Substitutions in a minibinder designed against a Sphingobium DnaA C-terminal domain-containing protein

The target was the chromosomal replication initiator DnaA C-terminal domain-containing protein from an unclassified Sphingobium, or possibly one domain of it.

Target sequence: MSAMPRKTFCRQCNSQVALCEAVRCRSRFCKVKQDWPVTPARYESAELLATVSNSPPLLCQIIFTAAGDDKAMVADLRSNLQGDPLCRLRHAIAWAGKELGFSYHSIGRALNRDHSSVMHSHRVALRLVPLDDAFRLLCEDLARVGESAA

Starting binder sequence: GVARALALLRSGPFRFYRGYYRKLARILRASDEDEDRFWREVGEELARSGESPDRVFFRALDRFARRMLRRRA

Folding the sequences together gives this model.
């Protein structure tokens, strides 16, 4: 058994100490770079995402709808990528989830984000809905996914 | 011009902008002519404005939504 490297925190490789020498994080903020298998996880369906994320199937359907059923965009929504339009989509998903009665924690599991980030996204969405017709229409369309499934 | 402005859009995550537009366009039943007008307006504003592409895009998108809603009212 080779000596294990000292544990180094990285948001994307969080617990893979045993793999640190073979896999390095590409984040510029990570002290140990990760050469993780290069394809980000792309779940084939909302059902699979709900299973692996332990989150409500309806939230995962909302995420796929927001992404236009584009598996790569679902992965981007669940990543640490910043900037619009990804952030706006996350805000709309948070709004729709809260309108349907889901907790910030369950929305966070579905989006692979901390519940405090989801709370922020929801607050931003609440400010945008009365001011931006395009955003409001998107939000309402996503919430309707819950009505169709019911 | 417009061609230069559209080239600038290719330097950003254009996939995300087109996807966002297409979702709203489906809701509003926008035609191909409506889409051509929208992207022309974005390109013209990018050529004229020093603002970031995302600010120009979202302002144009809200204007587009208002125009389509008034047409249907």
């Amino acid at each position: 058994m080779s000596a294990m490297p000292r544990k180094t925190f990285c948001r994307q490789c969080n617990s893979q100490v045993a793999l640190c020498e073979a896999v390095r994080c590409r984040s510029r903020f990570c002290k140990v770079k990760q050469d993780w298998p290069v394809t980000p996880a792309r779940y084939e369906s909302a059902e699979l995402l709900a299973t692996v994320s332990n989150s409500p199937p309806l939230l995962c359907q909302i995420i796929f709808t927001a992404a236009g059923d584009d598996k790569a965009m679902v992965a981007d929504l669940r990543s640490n990528l910043q900037g619009d339009p990804l952030c706006r989509l996350r805000h709309a998903i948070a709004w729709a989830g809260k309108e349907l009665g889901f907790s910030y924690h369950s929305i966070g599991r579905a989006l692979n984000r901390d519940h405090s980030s989801v709370m922020h996204s929801h607050r931003v969405a609440l400010r945008l809905v009365p001011l931006d017709d395009a955003f409001r229409l998107l939000c309402e369309d996503l919430a309707r996914v819950g009505e169709s499934a019911a | 011009g417009v061609a230069r402005a559209l080239a600038l859009l290719r330097s950003g995550p254009f996939r995300f902008y087109r996807g966002y537009y297409r979702k709203l366009a489906r809701i509003l039943r926008a035609s191909d002519e409506d889409e051509d007008r929208f992207w022309r307006e974005v390109g013209e504003e990018l050529a004229r404005s020093g603002e970031s592409p995302d600010r120009v895009f979202f302002r144009a998108l809200d204007r587009f939504a208002r125009r389509m809603l008034r047409r249907r009212a």

All structures and binding changes described here were computed from a model of each variant's interface, and none was measured.

The F58Y mutant was predicted to bind more weakly than the starting design, the initial baseline. The substitution added a hydroxyl to an aromatic ring in the binder's fourth helix. Neither design could be placed on the target with confidence, so the difference was uncertain and no contact explained it. Phe58 was retained.

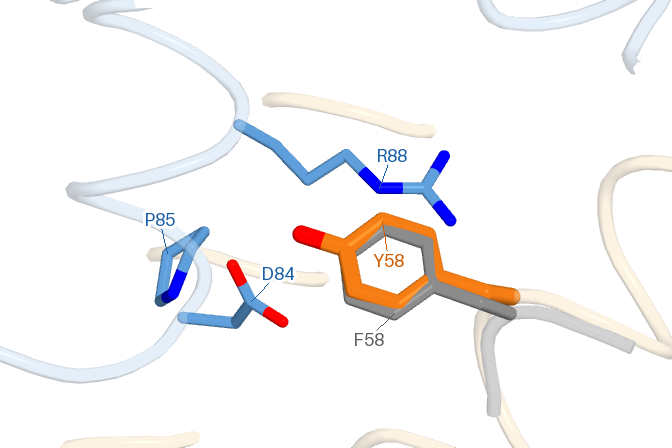
F58Y near target Asp84, Pro85 and Arg88, with the old side chain in gray, the new one in orange and the target's residues in blue. The close-ups each come from a single predicted structure, whose polar contacts are dashed; the text counts only contacts that most of the models share.

L69I left predicted binding about the same. It moved the branch point of a hydrophobic side chain near the end of the fourth helix. The binder's placement remained unreliable, making the comparison tentative, and Leu69 stayed.

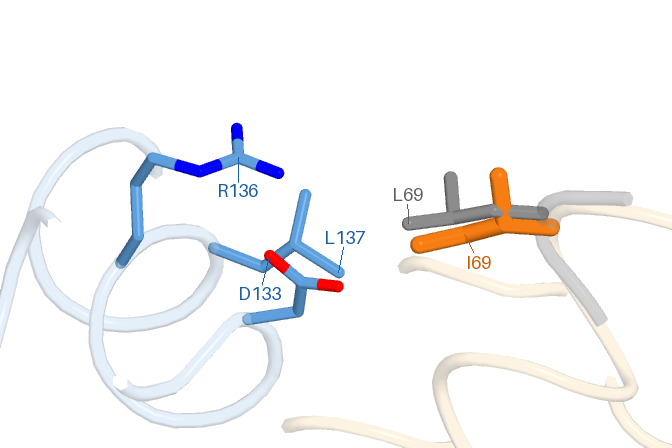
L69I near target Asp133, Arg136 and Leu137.

With D62N, also in the fourth helix, the binder was predicted to bind more tightly. The previously uncertain complex took on a defined arrangement, in which Asn62 rested against target Asp132 and hydrogen-bonded to the backbone of target Asp133. A neutral amide probably suited this acidic patch because it could donate hydrogen bonds without being repelled. This mutant became the baseline.

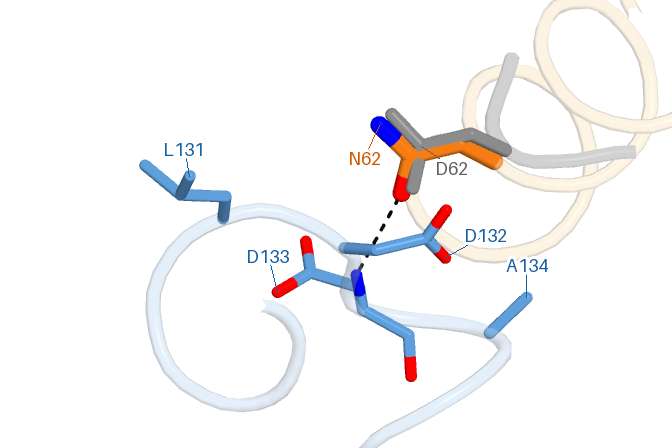
D62N beside target Leu131, Asp132, Asp133 and Ala134.

N62S was predicted to weaken binding. Ser62 formed a hydrogen bond to target Asp132 but lacked the bond to the Asp133 backbone. The binder also moved, and its Arg66 lost contact with target Asp133. Serine may have been too short to reproduce the fit of asparagine, which was kept.

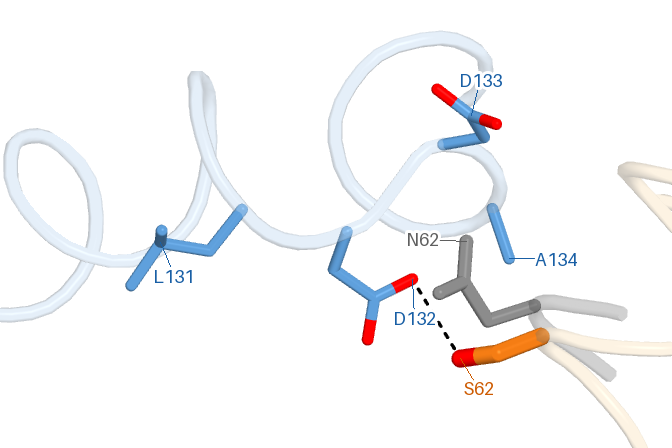
N62S beside target Leu131, Asp132, Asp133 and Ala134.

The G19A mutant, altered in the second helix, was predicted to bind more tightly. Gly19 had made no consistent contact, whereas Ala19 grazed target Met73. The binder settled differently, bringing its Ile27 against target Leu137. Alanine's greater preference for helices may have mattered as much as the small new contact. G19A joined D62N in the baseline.

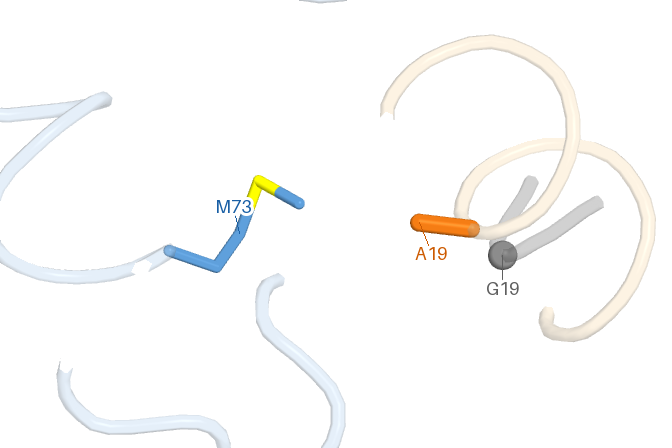
G19A near target Met73.

Weaker binding was predicted for F16W. In the second helix, Phe16 lay against target Met73, Asp76, Pro85 and Leu86. Trp16 kept these contacts, reached target Leu89 and hydrogen-bonded to Asp76, while binder Ala19 pressed closer to target Met73. These gains did not explain the outcome, although the larger ring may have fitted less comfortably. Phe16 remained.

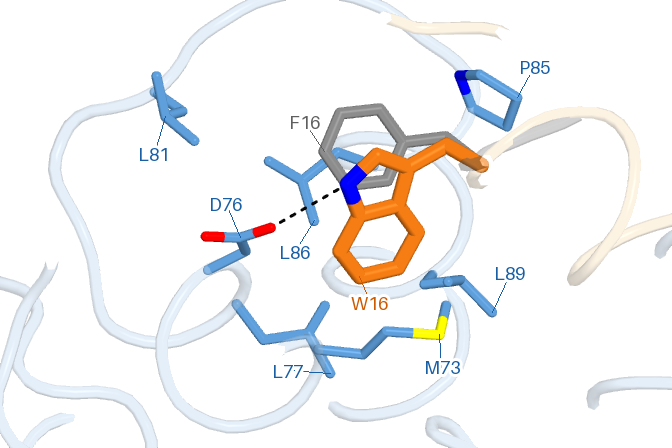
F16W among target Met73, Asp76, Leu77, Leu81, Pro85, Leu86 and Leu89.

The reversion N62D was predicted to bind much more weakly. Asp62 made hydrogen bonds to the backbone of target Asp133 and Ala134, but put a negative charge beside target Asp132 and Asp133. As the binder repositioned, its Lys23 gained a salt bridge to target Asp141 and its Ile27 left target Leu137. Repulsion apparently outweighed the new bonds, and the baseline kept Asn62.

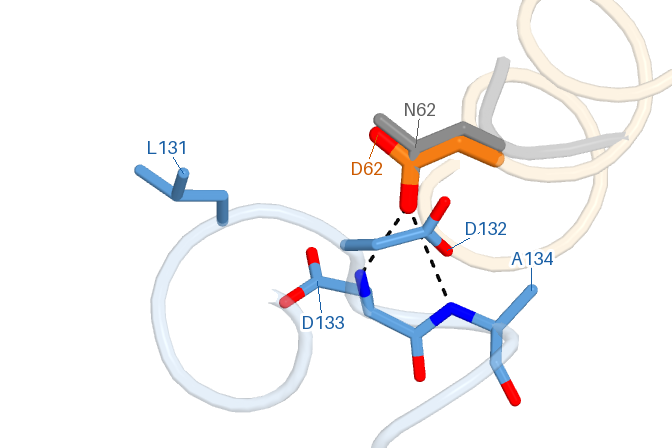
N62D beside target Leu131, Asp132, Asp133 and Ala134.

For G43A, the prediction was much tighter binding. Neither residue at this third-helix position made a lasting contact with the target, but the binder's seating changed. Its Lys23 met target Thr65 and formed a salt bridge with target Asp141, and its Asn62 exchanged simple packing against target Asp132 for a hydrogen bond. The effect was presumably indirect, perhaps through a stiffer helix supporting the binding face. The baseline became G19A/G43A/D62N.

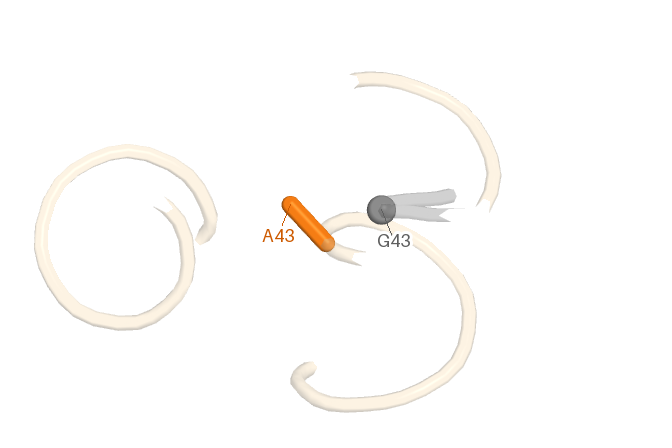
G43A, with no target residue close enough to be drawn.

A19K was predicted to weaken binding greatly. Where alanine had only brushed target Met73, Lys19 lay against it and made a salt bridge with target Asp70. In the fourth helix, however, binder Asn62 lost its hydrogen bonds to target Asp132 and the Ala134 backbone, although binder Ala65 and Arg66 gained contact with target Asp133. Accommodating the long side chain may have disturbed that hydrogen bonding. Ala19 was retained.

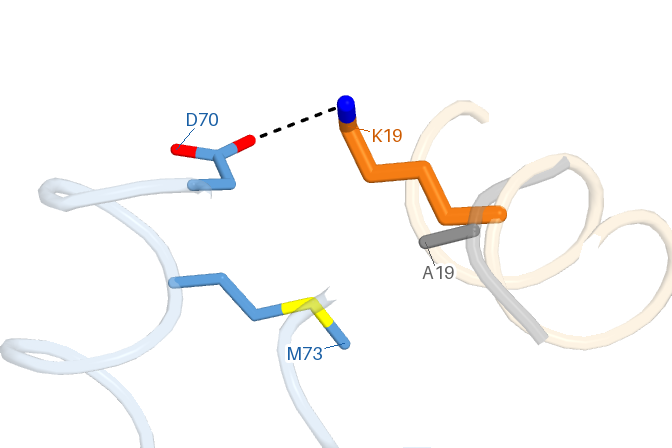
A19K near target Asp70 and Met73.

The Y17S mutant was predicted to bind more weakly. Tyr17, in the second helix, had rested against target Pro85, which serine hardly reached. An unfavorable approach between binder Asp54 and target Asp84 disappeared, but this seemingly did not make up for the lost packing between the aromatic ring and proline. Tyr17 stayed.

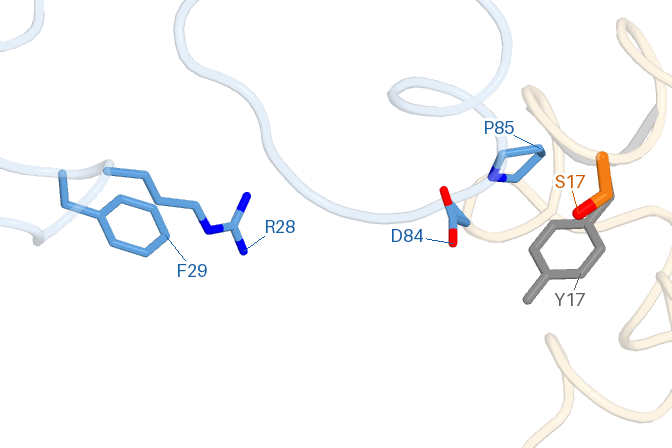
Y17S near target Arg28, Phe29, Asp84 and Pro85.

F14W also gave weaker predicted binding. Phe14, in the loop before the second helix, lay against target Phe29, whereas Trp14 held no stable contact. The bulkier ring probably could not adopt the same aromatic pairing, and the substitution was dropped.

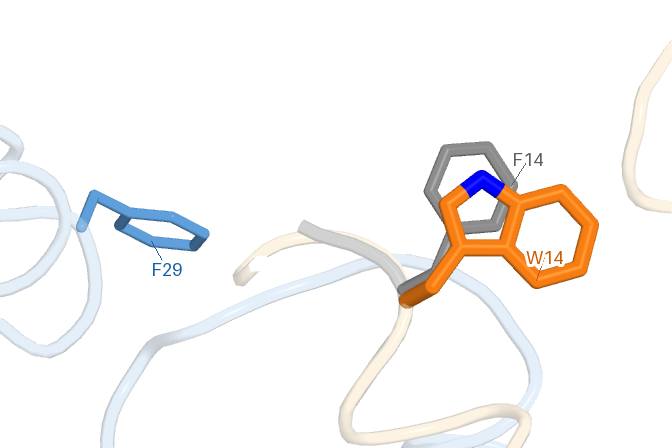
F14W near target Phe29.

Much weaker binding was predicted for L24F in the second helix. Leu24 contacted target Ala134 and Leu137, and Phe24 traded Leu137 for Leu138. Binder Lys23 moved from target Thr65 and Leu138 to target Ala66, and binder Arg15 lost its salt bridge to target Asp76, though binder Arg26 gained one to target Asp141. These scattered changes suggested that the ring was too bulky for the site. Leu24 was kept.

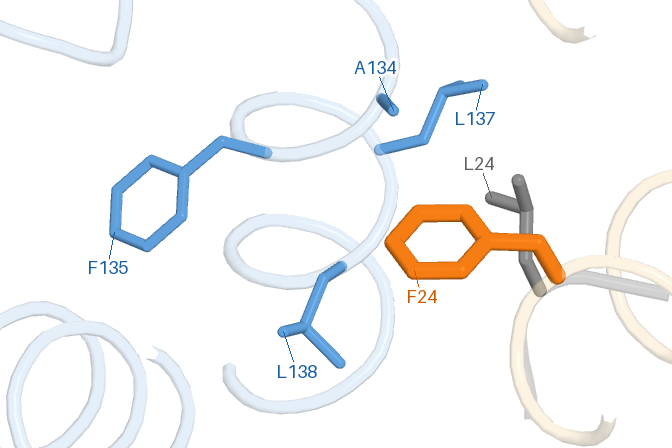
L24F beside target Ala134, Phe135, Leu137 and Leu138.

L69M made no appreciable difference to predicted binding. Met69 preserved the leucine's contact with target Leu137 and also reached target Asp133. Together with the less certain isoleucine result, this suggested that the position tolerated hydrophobic side chains of similar size. The baseline was unchanged.

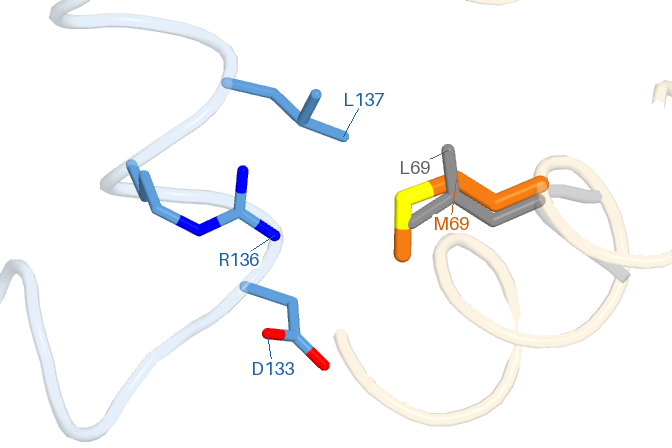
L69M near target Asp133, Arg136 and Leu137.

N62D, now in a baseline carrying G43A, was again predicted to bind much more weakly. Asn62 had hydrogen-bonded to target Asp132 and to the backbone of Asp133 and Ala134. Asp62 lost all of these bonds and set its charge next to both target aspartates, reinforcing the inference of repulsion. Asn62 was retained.

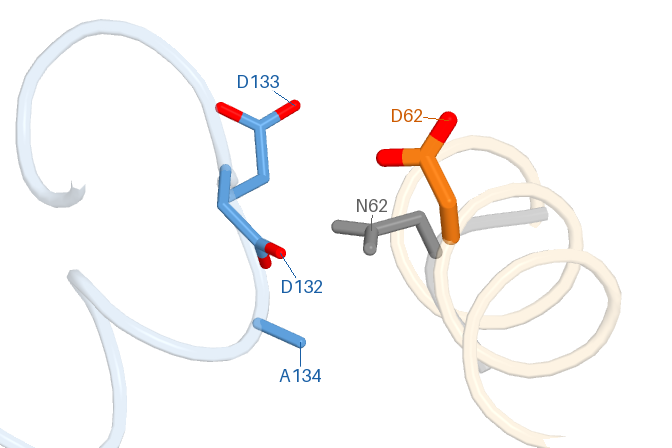
N62D beside target Asp132, Asp133 and Ala134.

The F16L mutant was predicted to bind more weakly. Phe16 touched target Arg28, Met73, Asp76, Pro85 and Leu86, of which leucine reached only Pro85. Binder Lys23 left target Thr65, and binder Asn62 lost its hydrogen bonds to target Asp132 and Ala134, despite some added packing along the fourth helix. With both a smaller and a larger residue faring worse, phenylalanine appeared to match the site best and was kept.

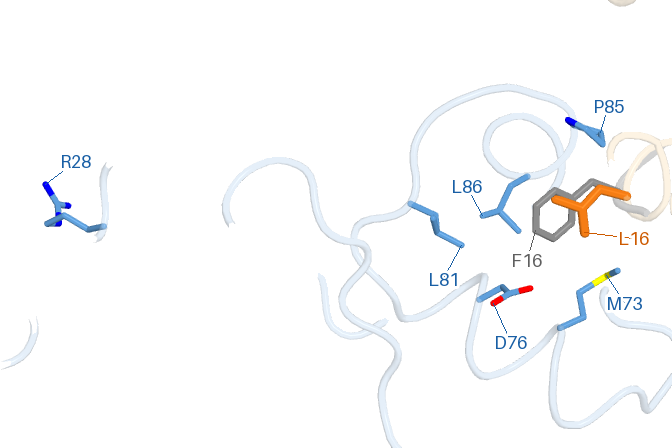
F16L among target Arg28, Met73, Asp76, Leu81, Pro85 and Leu86.

A65E led to far weaker predicted binding. Ala65, in the fourth helix, had sat against target Ala134, and with glutamate the complex could no longer be modelled reliably. A longer, negative side chain may have been both crowded there and repelled by target Asp133, but there were no dependable contacts to confirm this. Ala65 remained.

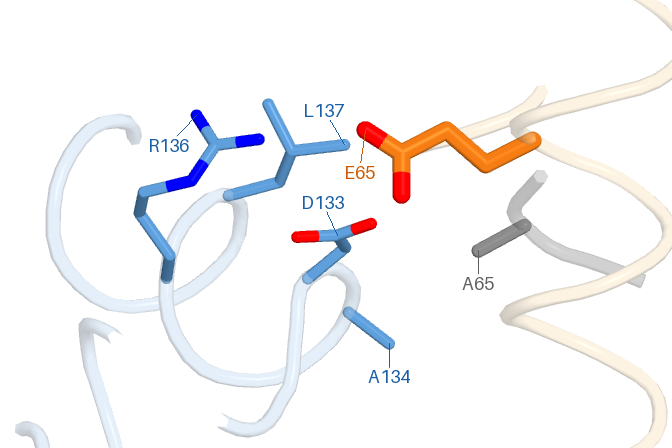
A65E near target Asp133, Ala134, Arg136 and Leu137.

With F58D, the binder was predicted to bind much more weakly. Phe58 had covered target Asp84, Pro85 and Arg88. Asp58 formed a salt bridge with Arg88 but gave up that packing and came near the negative charge of target Asp132. Binder Tyr20 also lost contact with target Arg88, and binder Leu61 with target Ala134. Given the earlier, uncertain tyrosine result, this site seemed to prefer a nonpolar ring, and Phe58 was kept.

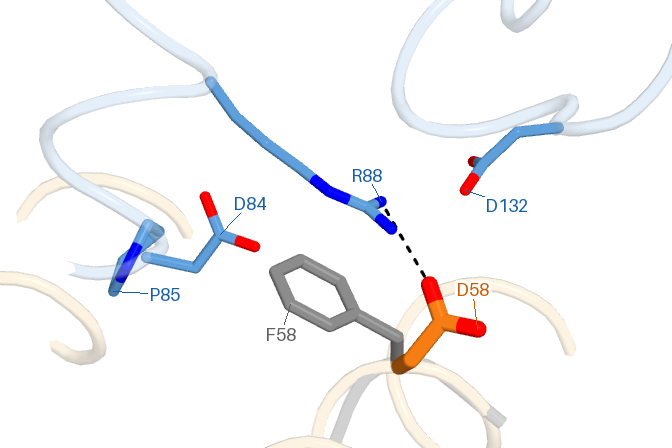
F58D near target Asp84, Pro85, Arg88 and Asp132.

The best design overall was G19A/G43A/D62N, which had a confidently modelled interface and was predicted to bind much more tightly than the starting design.

Final binder sequence: GVARALALLRSGPFRFYRAYYRKLARILRASDEDEDRFWREVAEELARSGESPDRVFFRALNRFARRMLRRRA

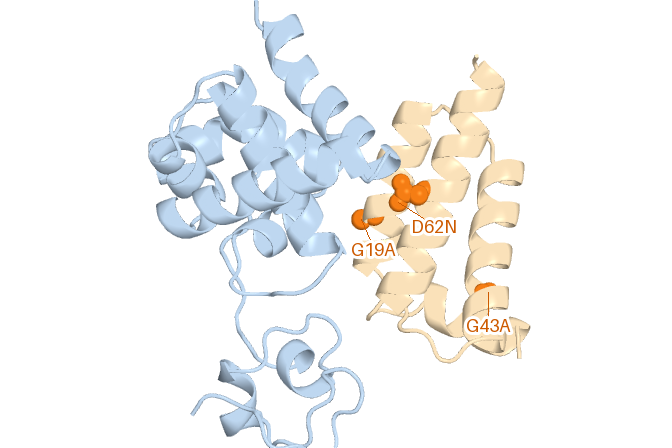
The final complex, with the target in pale blue, the binder in pale orange and the side chains that differ from the start as orange spheres.

Overall, the predictions favored a binder that presented closely fitted aromatic and aliphatic side chains from its second and fourth helices. Around target Pro85, they favored phenylalanine at binder positions 16 and 58 and tyrosine at 17, with another phenylalanine at 14 against target Phe29. The target surface around Ala134 and Leu137 suited leucine at binder position 24, alanine at 65 and a medium-sized hydrophobic residue at 69. Beside target Asp132 and Asp133, the preferred residue was the neutral hydrogen-bond donor Asn62. Alanine was favored over glycine at binder positions 19 and 43, probably in part for helix stability. Binder Tyr20 and the salt bridges from binder Arg15 and Lys23 to target Asp76 and Asp141 also formed part of the modelled interface, but were not tested by substitution.

The predictions disfavored acidic residues at binder positions 58, 62 and 65, near the target's aspartates. They also disfavored greater bulk at 14, 16 and 24, lysine at 19, and smaller side chains at 16, 17 and 62. A new salt bridge or hydrogen bond was not enough to improve predicted binding when it came at the expense of the existing fit.